The target is the ribonuclease P protein component from Lentisphaerota.

Target sequence: MEHFAGSHNVSTGLDGRILKQTLTEHDKLKLKSDFMLVREKGKKQTSPFAVLLYLVPDGNQSLDSVKCGIICSRRFDRRAVRRNRARRLLWESFRLMKQRIMPCQMIFIPRREILNARMQDVAVQMEMMFFRAKILMHSQK

Starting nanobody, numbered sequentially along the chain: QVQLVETGGGLVQPGGSLRLSCTASGFTFDDYYDTWYRQAPGKQRELVAVIRKDGDNTNYTDSVRGRFTISRDNTKNMVYLQMNSLKPEDTAVYYCNVNQDKSWGQGTQVTVSS

Co-folded model of the target and the binder:
Amino acid sequence: MEHFAGSHNVSTGLDGRILKQTLTEHDKLKLKSDFMLVREKGKKQTSPFAVLLYLVPDGNQSLDSVKCGIICSRRFDRRAVRRNRARRLLWESFRLMKQRIMPCQMIFIPRREILNARMQDVAVQMEMMFFRAKILMHSQK
Amino acid sequence: QVQLVETGGGLVQPGGSLRLSCTASGFTFDDYYDTWYRQAPGKQRELVAVIRKDGDNTNYTDSVRGRFTISRDNTKNMVYLQMNSLKPEDTAVYYCNVNQDKSWGQGTQVTVSS
Repeated sequence: MEHFAGSHNVSTGLDGRILKQTLTEHDKLKLKSDFMLVREKGKKQTSPFAVLLYLVPDGNQSLDSVKCGIICSRRFDRRAVRRNRARRLLWESFRLMKQRIMPCQMIFIPRREILNARMQDVAVQMEMMFFRAKILMHSQK
Repeated sequence: QVQLVETGGGLVQPGGSLRLSCTASGFTFDDYYDTWYRQAPGKQRELVAVIRKDGDNTNYTDSVRGRFTISRDNTKNMVYLQMNSLKPEDTAVYYCNVNQDKSWGQGTQVTVSS
């Protein structure tokens, strides 16, 4: 996973902020049962570059962090280089925004159009999906 | 083990206000949010409000947005839920979850009835 350090609007050399944007294993949706749950009971948002499936915690799951997974199979593209590019674009966009998302489980499924996108375009569309899903955290005042 | 004590519930008329409080006596790592949940009779528990521990960023479920305010007092390790313009559909037991250990307290009953 490439660390996206040095972005002009999200990165400083300060003690915890860059490290808090770093992706860790804690940020990842890992269990097959969790993937199945989000696919079965999650809500959906779409964009030109990806589909978002997301599940806000209920009383059966108390979740205090964002868990993100990506489903990018050979159905998306048979070439691993292309699948890895799609994953990289989604992971980098998520990394920059994860501090702004309320606790939930989510899955991105890239659409073929992402292969021709710039990272900033993917990030804009990802933010729009989070906004329509109403899972962005908002500053008071 | 974190202990969660919710207080401040009661019986109010529609349009009234209540302020809920939650205290936490323990500490857990990787615990970045404080949340309030509620459970109405016969329904699943639902998230009501969330606040980040390291700032004032918040989110709310749609049915309470603009009426409820979550806040945190870092010096006392307290989380509050100010509930204004209460409606009968806000009737529920309210639970805080201020730590990642996923333990639930006993909750505090809020009843909104004319």

All structures and binding effects described here are computational predictions, not measurements.

The first step is N59D, in the binder's CDR2. N59 rests against target M102 and hydrogen-bonds to the backbone of target K134 and L136. The mutation is predicted to impair binding severely, leaving no reliable pose. Aspartate has nearly the same shape but cannot donate hydrogen bonds, so the amide probably matters.

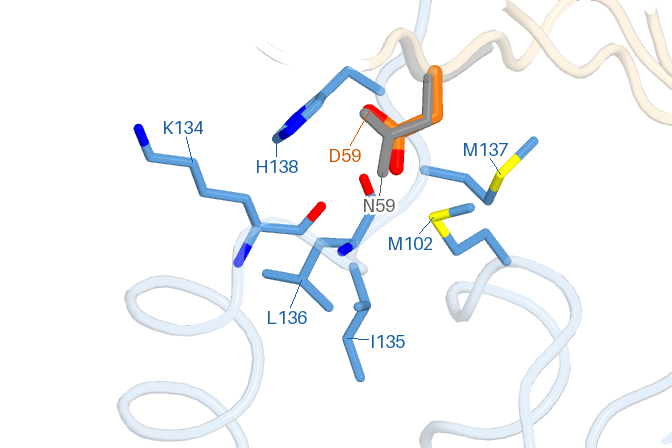
N59D overlaid on the earlier pose near target M102, K134 and L136, with the old side chain gray, the new one orange and target residues blue. Throughout, dashed lines are the polar contacts of just the one model drawn; the description keeps to bonds found in a majority of the models.

N59E replaces the same backbone-binding amide with a longer acid. The modelled interaction gets much weaker, and placement is again uncertain. Extra reach presumably cannot make up for the missing donor.

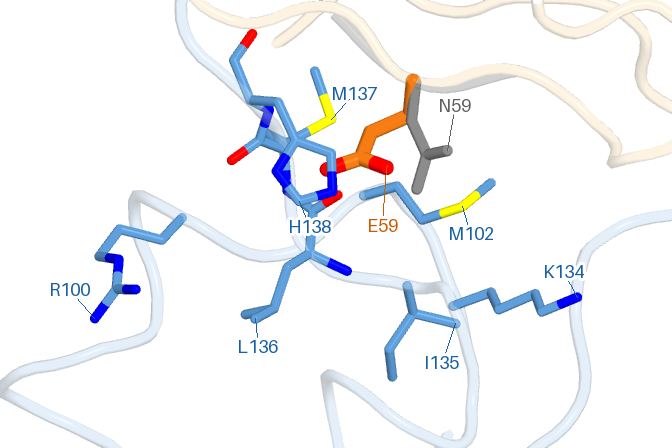
N59E overlaid on the earlier pose near target M102, K134 and L136.

N59Y puts an aromatic ring at this contact with target M102, K134 and L136. The variant is a far poorer predicted binder, with no dependable pose. Tyrosine can donate a hydrogen bond, but its hydroxyl likely lies too far out to substitute for the amide.

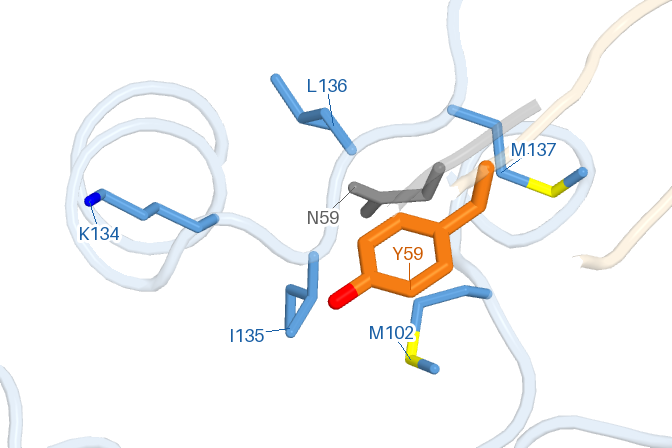
N59Y with target M102, K134 and L136.

The next step combines Y33I in CDR1 with V50I in CDR2. Y33 lies against target D64, P103 and M137 and hydrogen-bonds to the I101 backbone, while V50 touches target M102, P103 and M137. The pair is predicted to be strongly deleterious, and the model cannot place the binder confidently. Either the lost tyrosine or crowding at position 50 could be responsible.

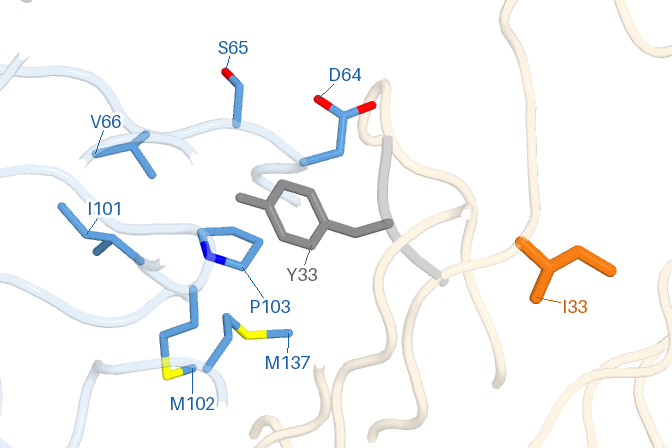
Y33I overlaid on the earlier pose near target D64, I101, P103 and M137.

N57E changes a CDR2 residue that leans on target H138 and hydrogen-bonds to the S139 backbone. It is predicted to impair binding greatly, and no convincing pose emerges. A carboxylate may be costly to shield from water beside the target's nonpolar M137.

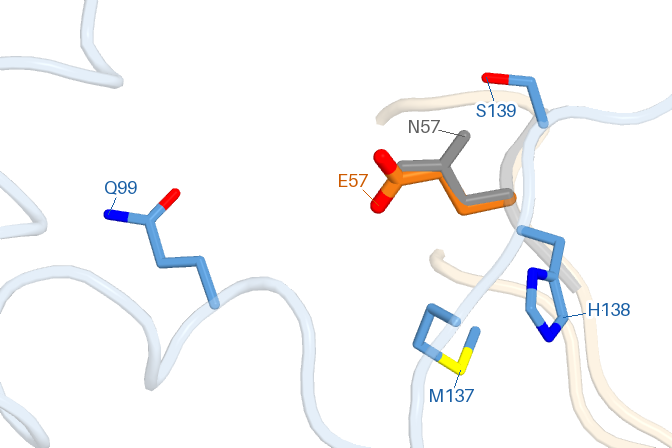
N57E with target M137, H138 and S139.

I51D alters a CDR2 residue that only grazes target M137. The modelled interaction becomes far weaker, with no trustworthy pose. So slight a contact does not explain this. Position 51 usually faces a nanobody's core, where a charge could disturb the fold.

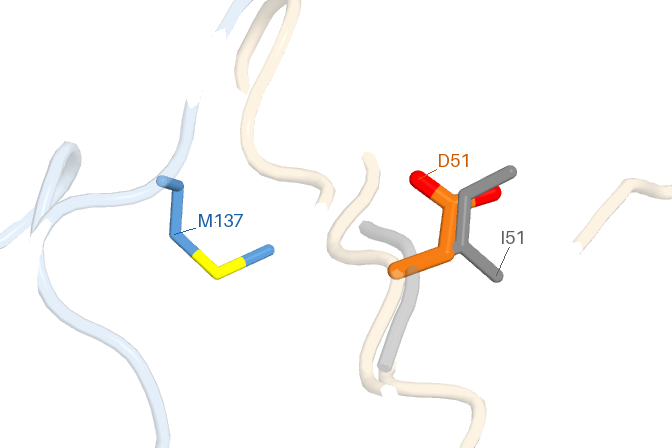
I51D overlaid on the earlier pose near target M137.

D56E and N57L come together. D56 just brushes target H138, S139 and Q140, and N57 still contacts target H138 and S139. This variant is a better predicted binder and becomes the running best. E56 remains peripheral, while L57 gives up the hydrogen bond and nestles against target R100, M137 and H138. Added nonpolar packing is a plausible reason, although the mutations are not separated here.

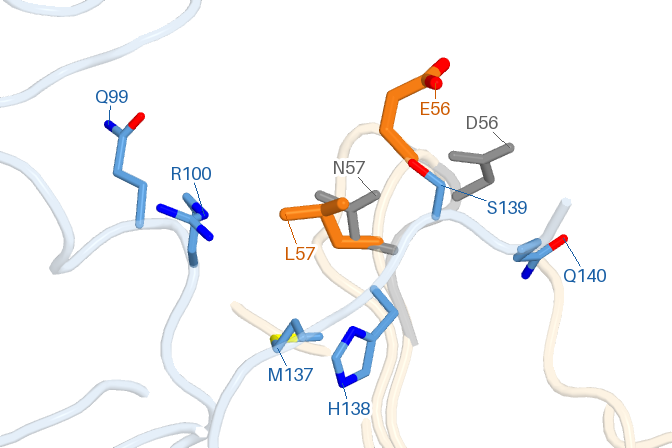
D56E and N57L with target R100, M137, H138, S139 and Q140.

T58A trims a CDR2 residue that touches target Q140 and forms a backbone-to-backbone hydrogen bond with target H138. The mutation is predicted to improve binding and is carried forward. Both contacts survive, and binder L57 now also reaches target S139. Backbone pairing does not require threonine, and the smaller side chain may let the chains settle together.

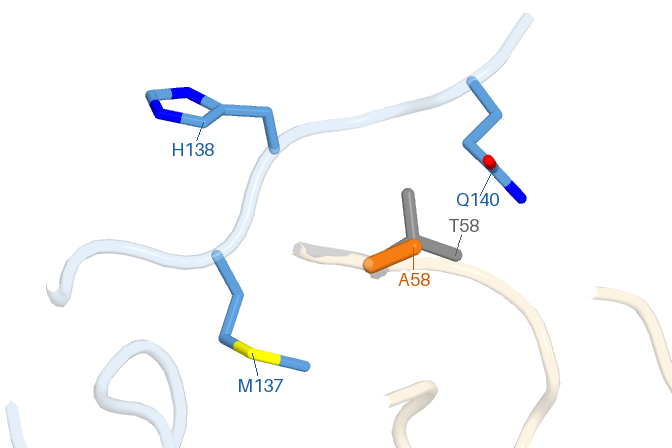
T58A with target M137, H138 and Q140.

Y33L is paired with E56D. In the running best, Y33 contacts target D64, S65, M102, P103 and M137 and bonds to the I101 backbone, whereas E56 skims target H138 through K141. The modelled interaction gets much weaker. L33 keeps only target P103 and M137, and D56 stays marginal. Binder Y32 and Q100 also lose their contacts with target S65 and D64, respectively. Losing the ring and hydroxyl seems the likelier cause.

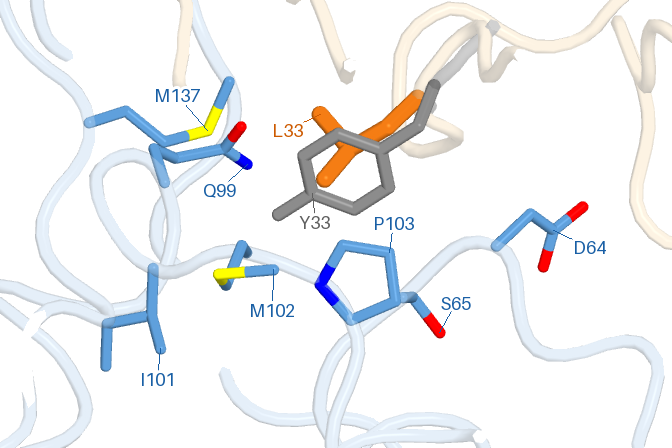
Y33L with target D64, S65, I101, P103 and M137.

Y32M and Y33G remove neighbouring CDR1 rings. Y32 rests on target H26 and S65, and Y33 spans the patch around target P103. Together they are predicted to be deleterious. Neither new residue holds a steady contact, the binder shifts, and its N97 loses a hydrogen bond to target S62. The rings probably help seat the loop, though the contacts do not explain why this costs less than the previous step.

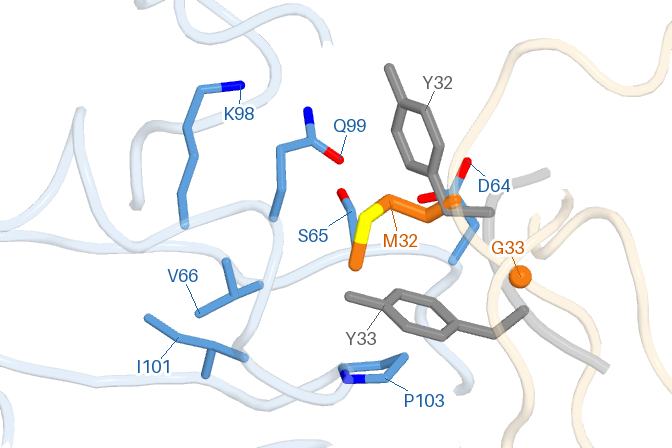
Y32M and Y33G with target D64, S65, I101 and P103.

Y33M and L57V revisit the tyrosine bonded to target I101 and the leucine lying across target R100 and M137 through S139. The result is a poorer predicted binder. M33 retains just target P103 and M137, and V57 just target M137 and H138. Both replacements are hydrophobic but cover less of the target, so either could account for the loss.

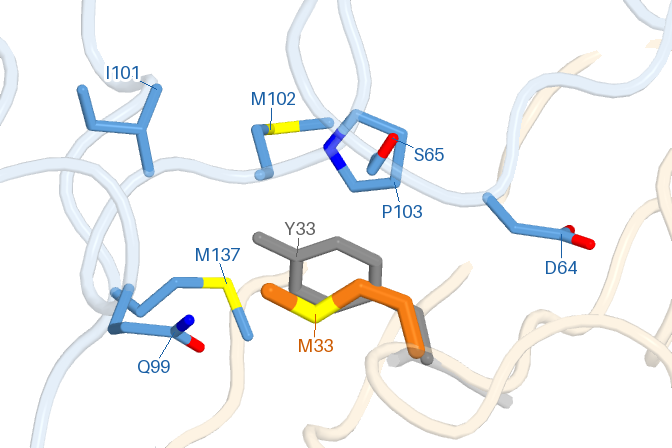
Y33M with target D64, I101, P103 and M137.

L57G, on its own, removes the side chain covering target R100, M137, H138 and S139. It is predicted to impair binding. Glycine scarcely reaches target M137 and H138, and binder Y32 and Y33 slip away from target S65. This supports the inference that leucine's nonpolar bulk is useful here.

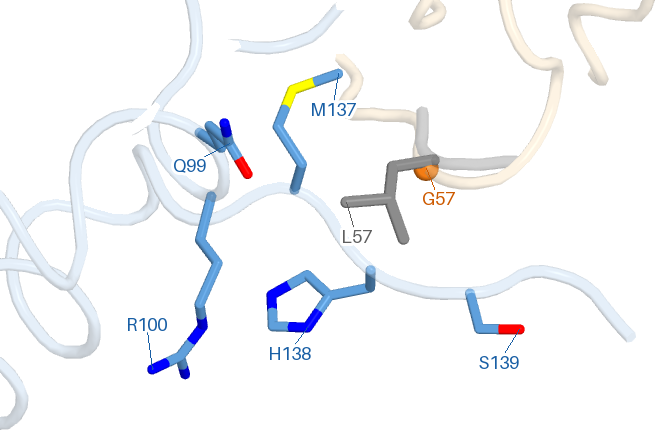
L57G with target R100, M137, H138 and S139.

D30R in CDR1 accompanies N59E. D30 hardly meets target D64, while N59 sits against target M102 and M137 and keeps its bonds to the K134 and L136 backbone. The combination is predicted to be highly deleterious, with no reliable pose. N59E alone did similar damage earlier, so little can be learned about arginine at position 30.

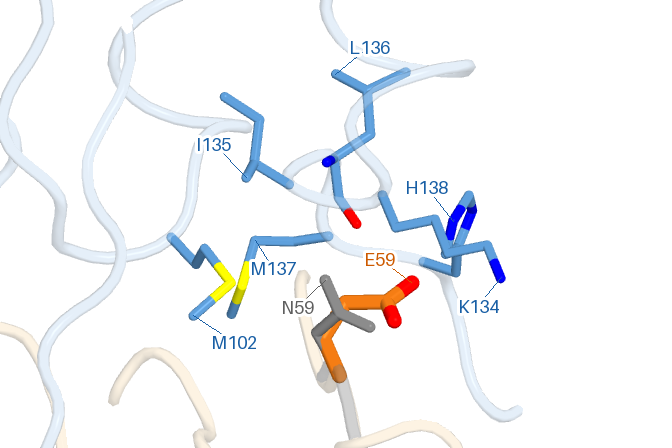
N59E overlaid on the earlier pose near target M102, K134, L136 and M137.

A58P and N59A change the residue paired with the backbone of target H138 and the amide bonded to target K134 and L136. The variant is a much poorer predicted binder that cannot be placed with confidence. Proline has no backbone NH and alanine has no side-chain amide, so either could undo the hydrogen bonding along this stretch.

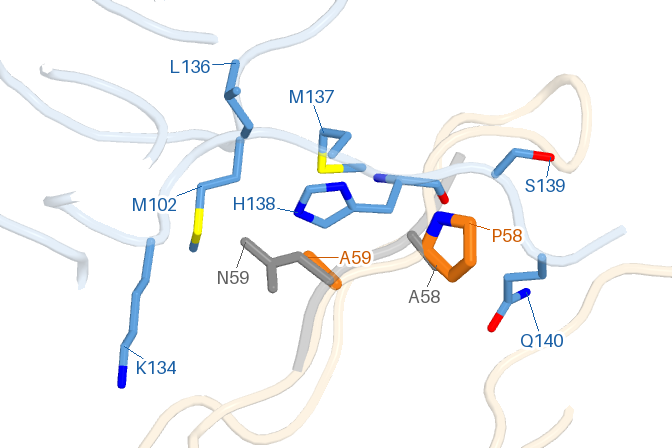
A58P and N59A overlaid on the earlier pose near target K134, L136, H138 and Q140.

D30Y is combined with N99S in CDR3. D30 is only in glancing contact with target D64, and N99 has no consistent partner. The modelled interaction gets stronger, making this the running best. Y30 lies against target H26 and D64, and the backbone of S99 hydrogen-bonds to target S62. Binder D31 gains a salt bridge to target R17, although binder K53 also brings a like charge against that arginine. Replacing an acid near target D64 with a ring may help, but neither mutation can be credited alone.

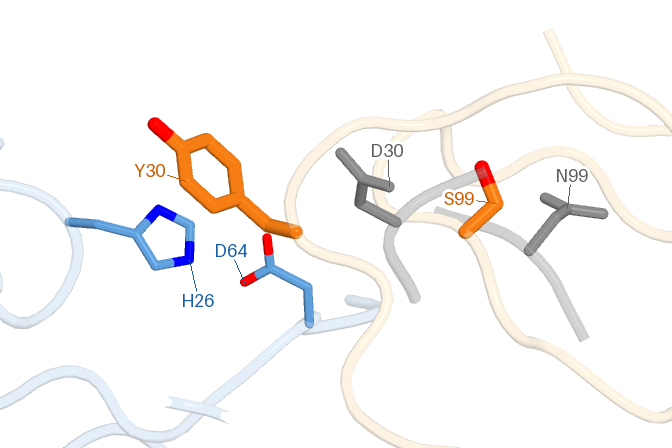
D30Y and N99S with target H26 and D64.

R52K and E56D each preserve a charge in CDR2. R52 hydrogen-bonds to the backbone of target Q99, and E56 now forms a salt bridge with target K141. The pair is predicted to impair binding. K52 still bonds to target Q99, and D56 trades the salt bridge for hydrogen bonds along target S139 through K141. Farther away, binder Y30 loses its packing and D31 its salt bridge. The shorter side chains may subtly reposition the binder, at the expense of CDR1.

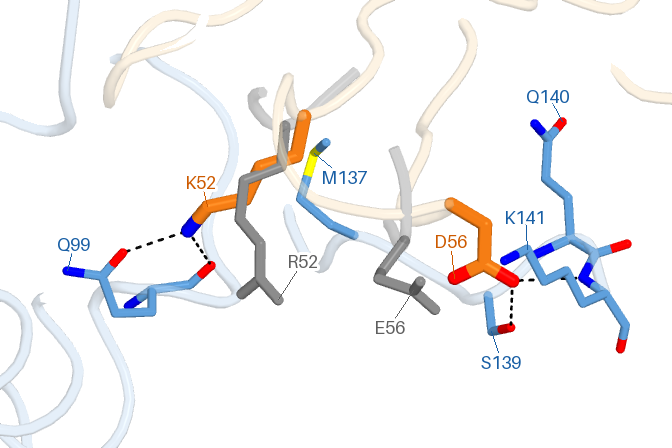
R52K and E56D with target Q99, S139, Q140 and K141.

The best design overall carries D30Y, D56E, N57L, T58A and N99S. It is a far better predicted binder than the start, with a confidently modelled interface.

Final sequence: QVQLVETGGGLVQPGGSLRLSCTASGFTFYDYYDTWYRQAPGKQRELVAVIRKDGELANYTDSVRGRFTISRDNTKNMVYLQMNSLKPEDTAVYYCNVSQDKSWGQGTQVTVSS

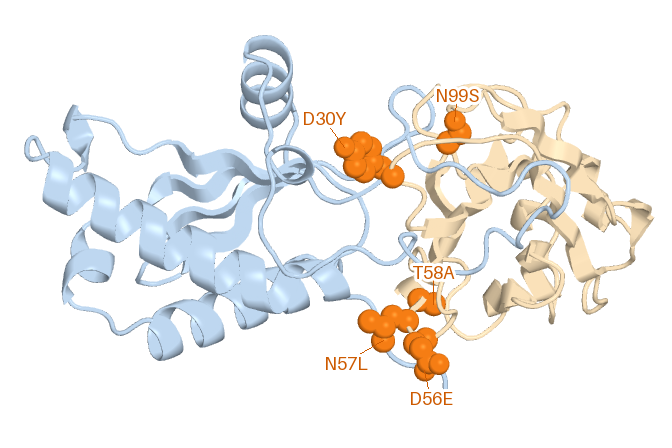
The final complex, with the target pale blue, the binder pale orange and side chains that differ from the start shown as orange spheres.

Against this target, the predictions favor a binder that covers the nonpolar patch of M102, P103 and M137 and hydrogen-bonds to the backbone nearby. The clearest preferences in the binder are asparagine at 59 for its amide, leucine at 57 for its packing, and alanine at 58, which is small and keeps the backbone pairing. Tyrosine at 33 appears to supply both a broad surface and a hydrogen bond, though it is only ever changed alongside another position. Combined mutations also support keeping V50, Y32, R52 and E56 and adopting Y30 and S99.

The predictions argue against acids at binder positions 51, 57 and 59, against stripping the side chain at 57, and, less certainly, against proline at 58 or giving up the CDR1 rings. Even substitutions that preserve shape or charge can weaken the modelled interaction.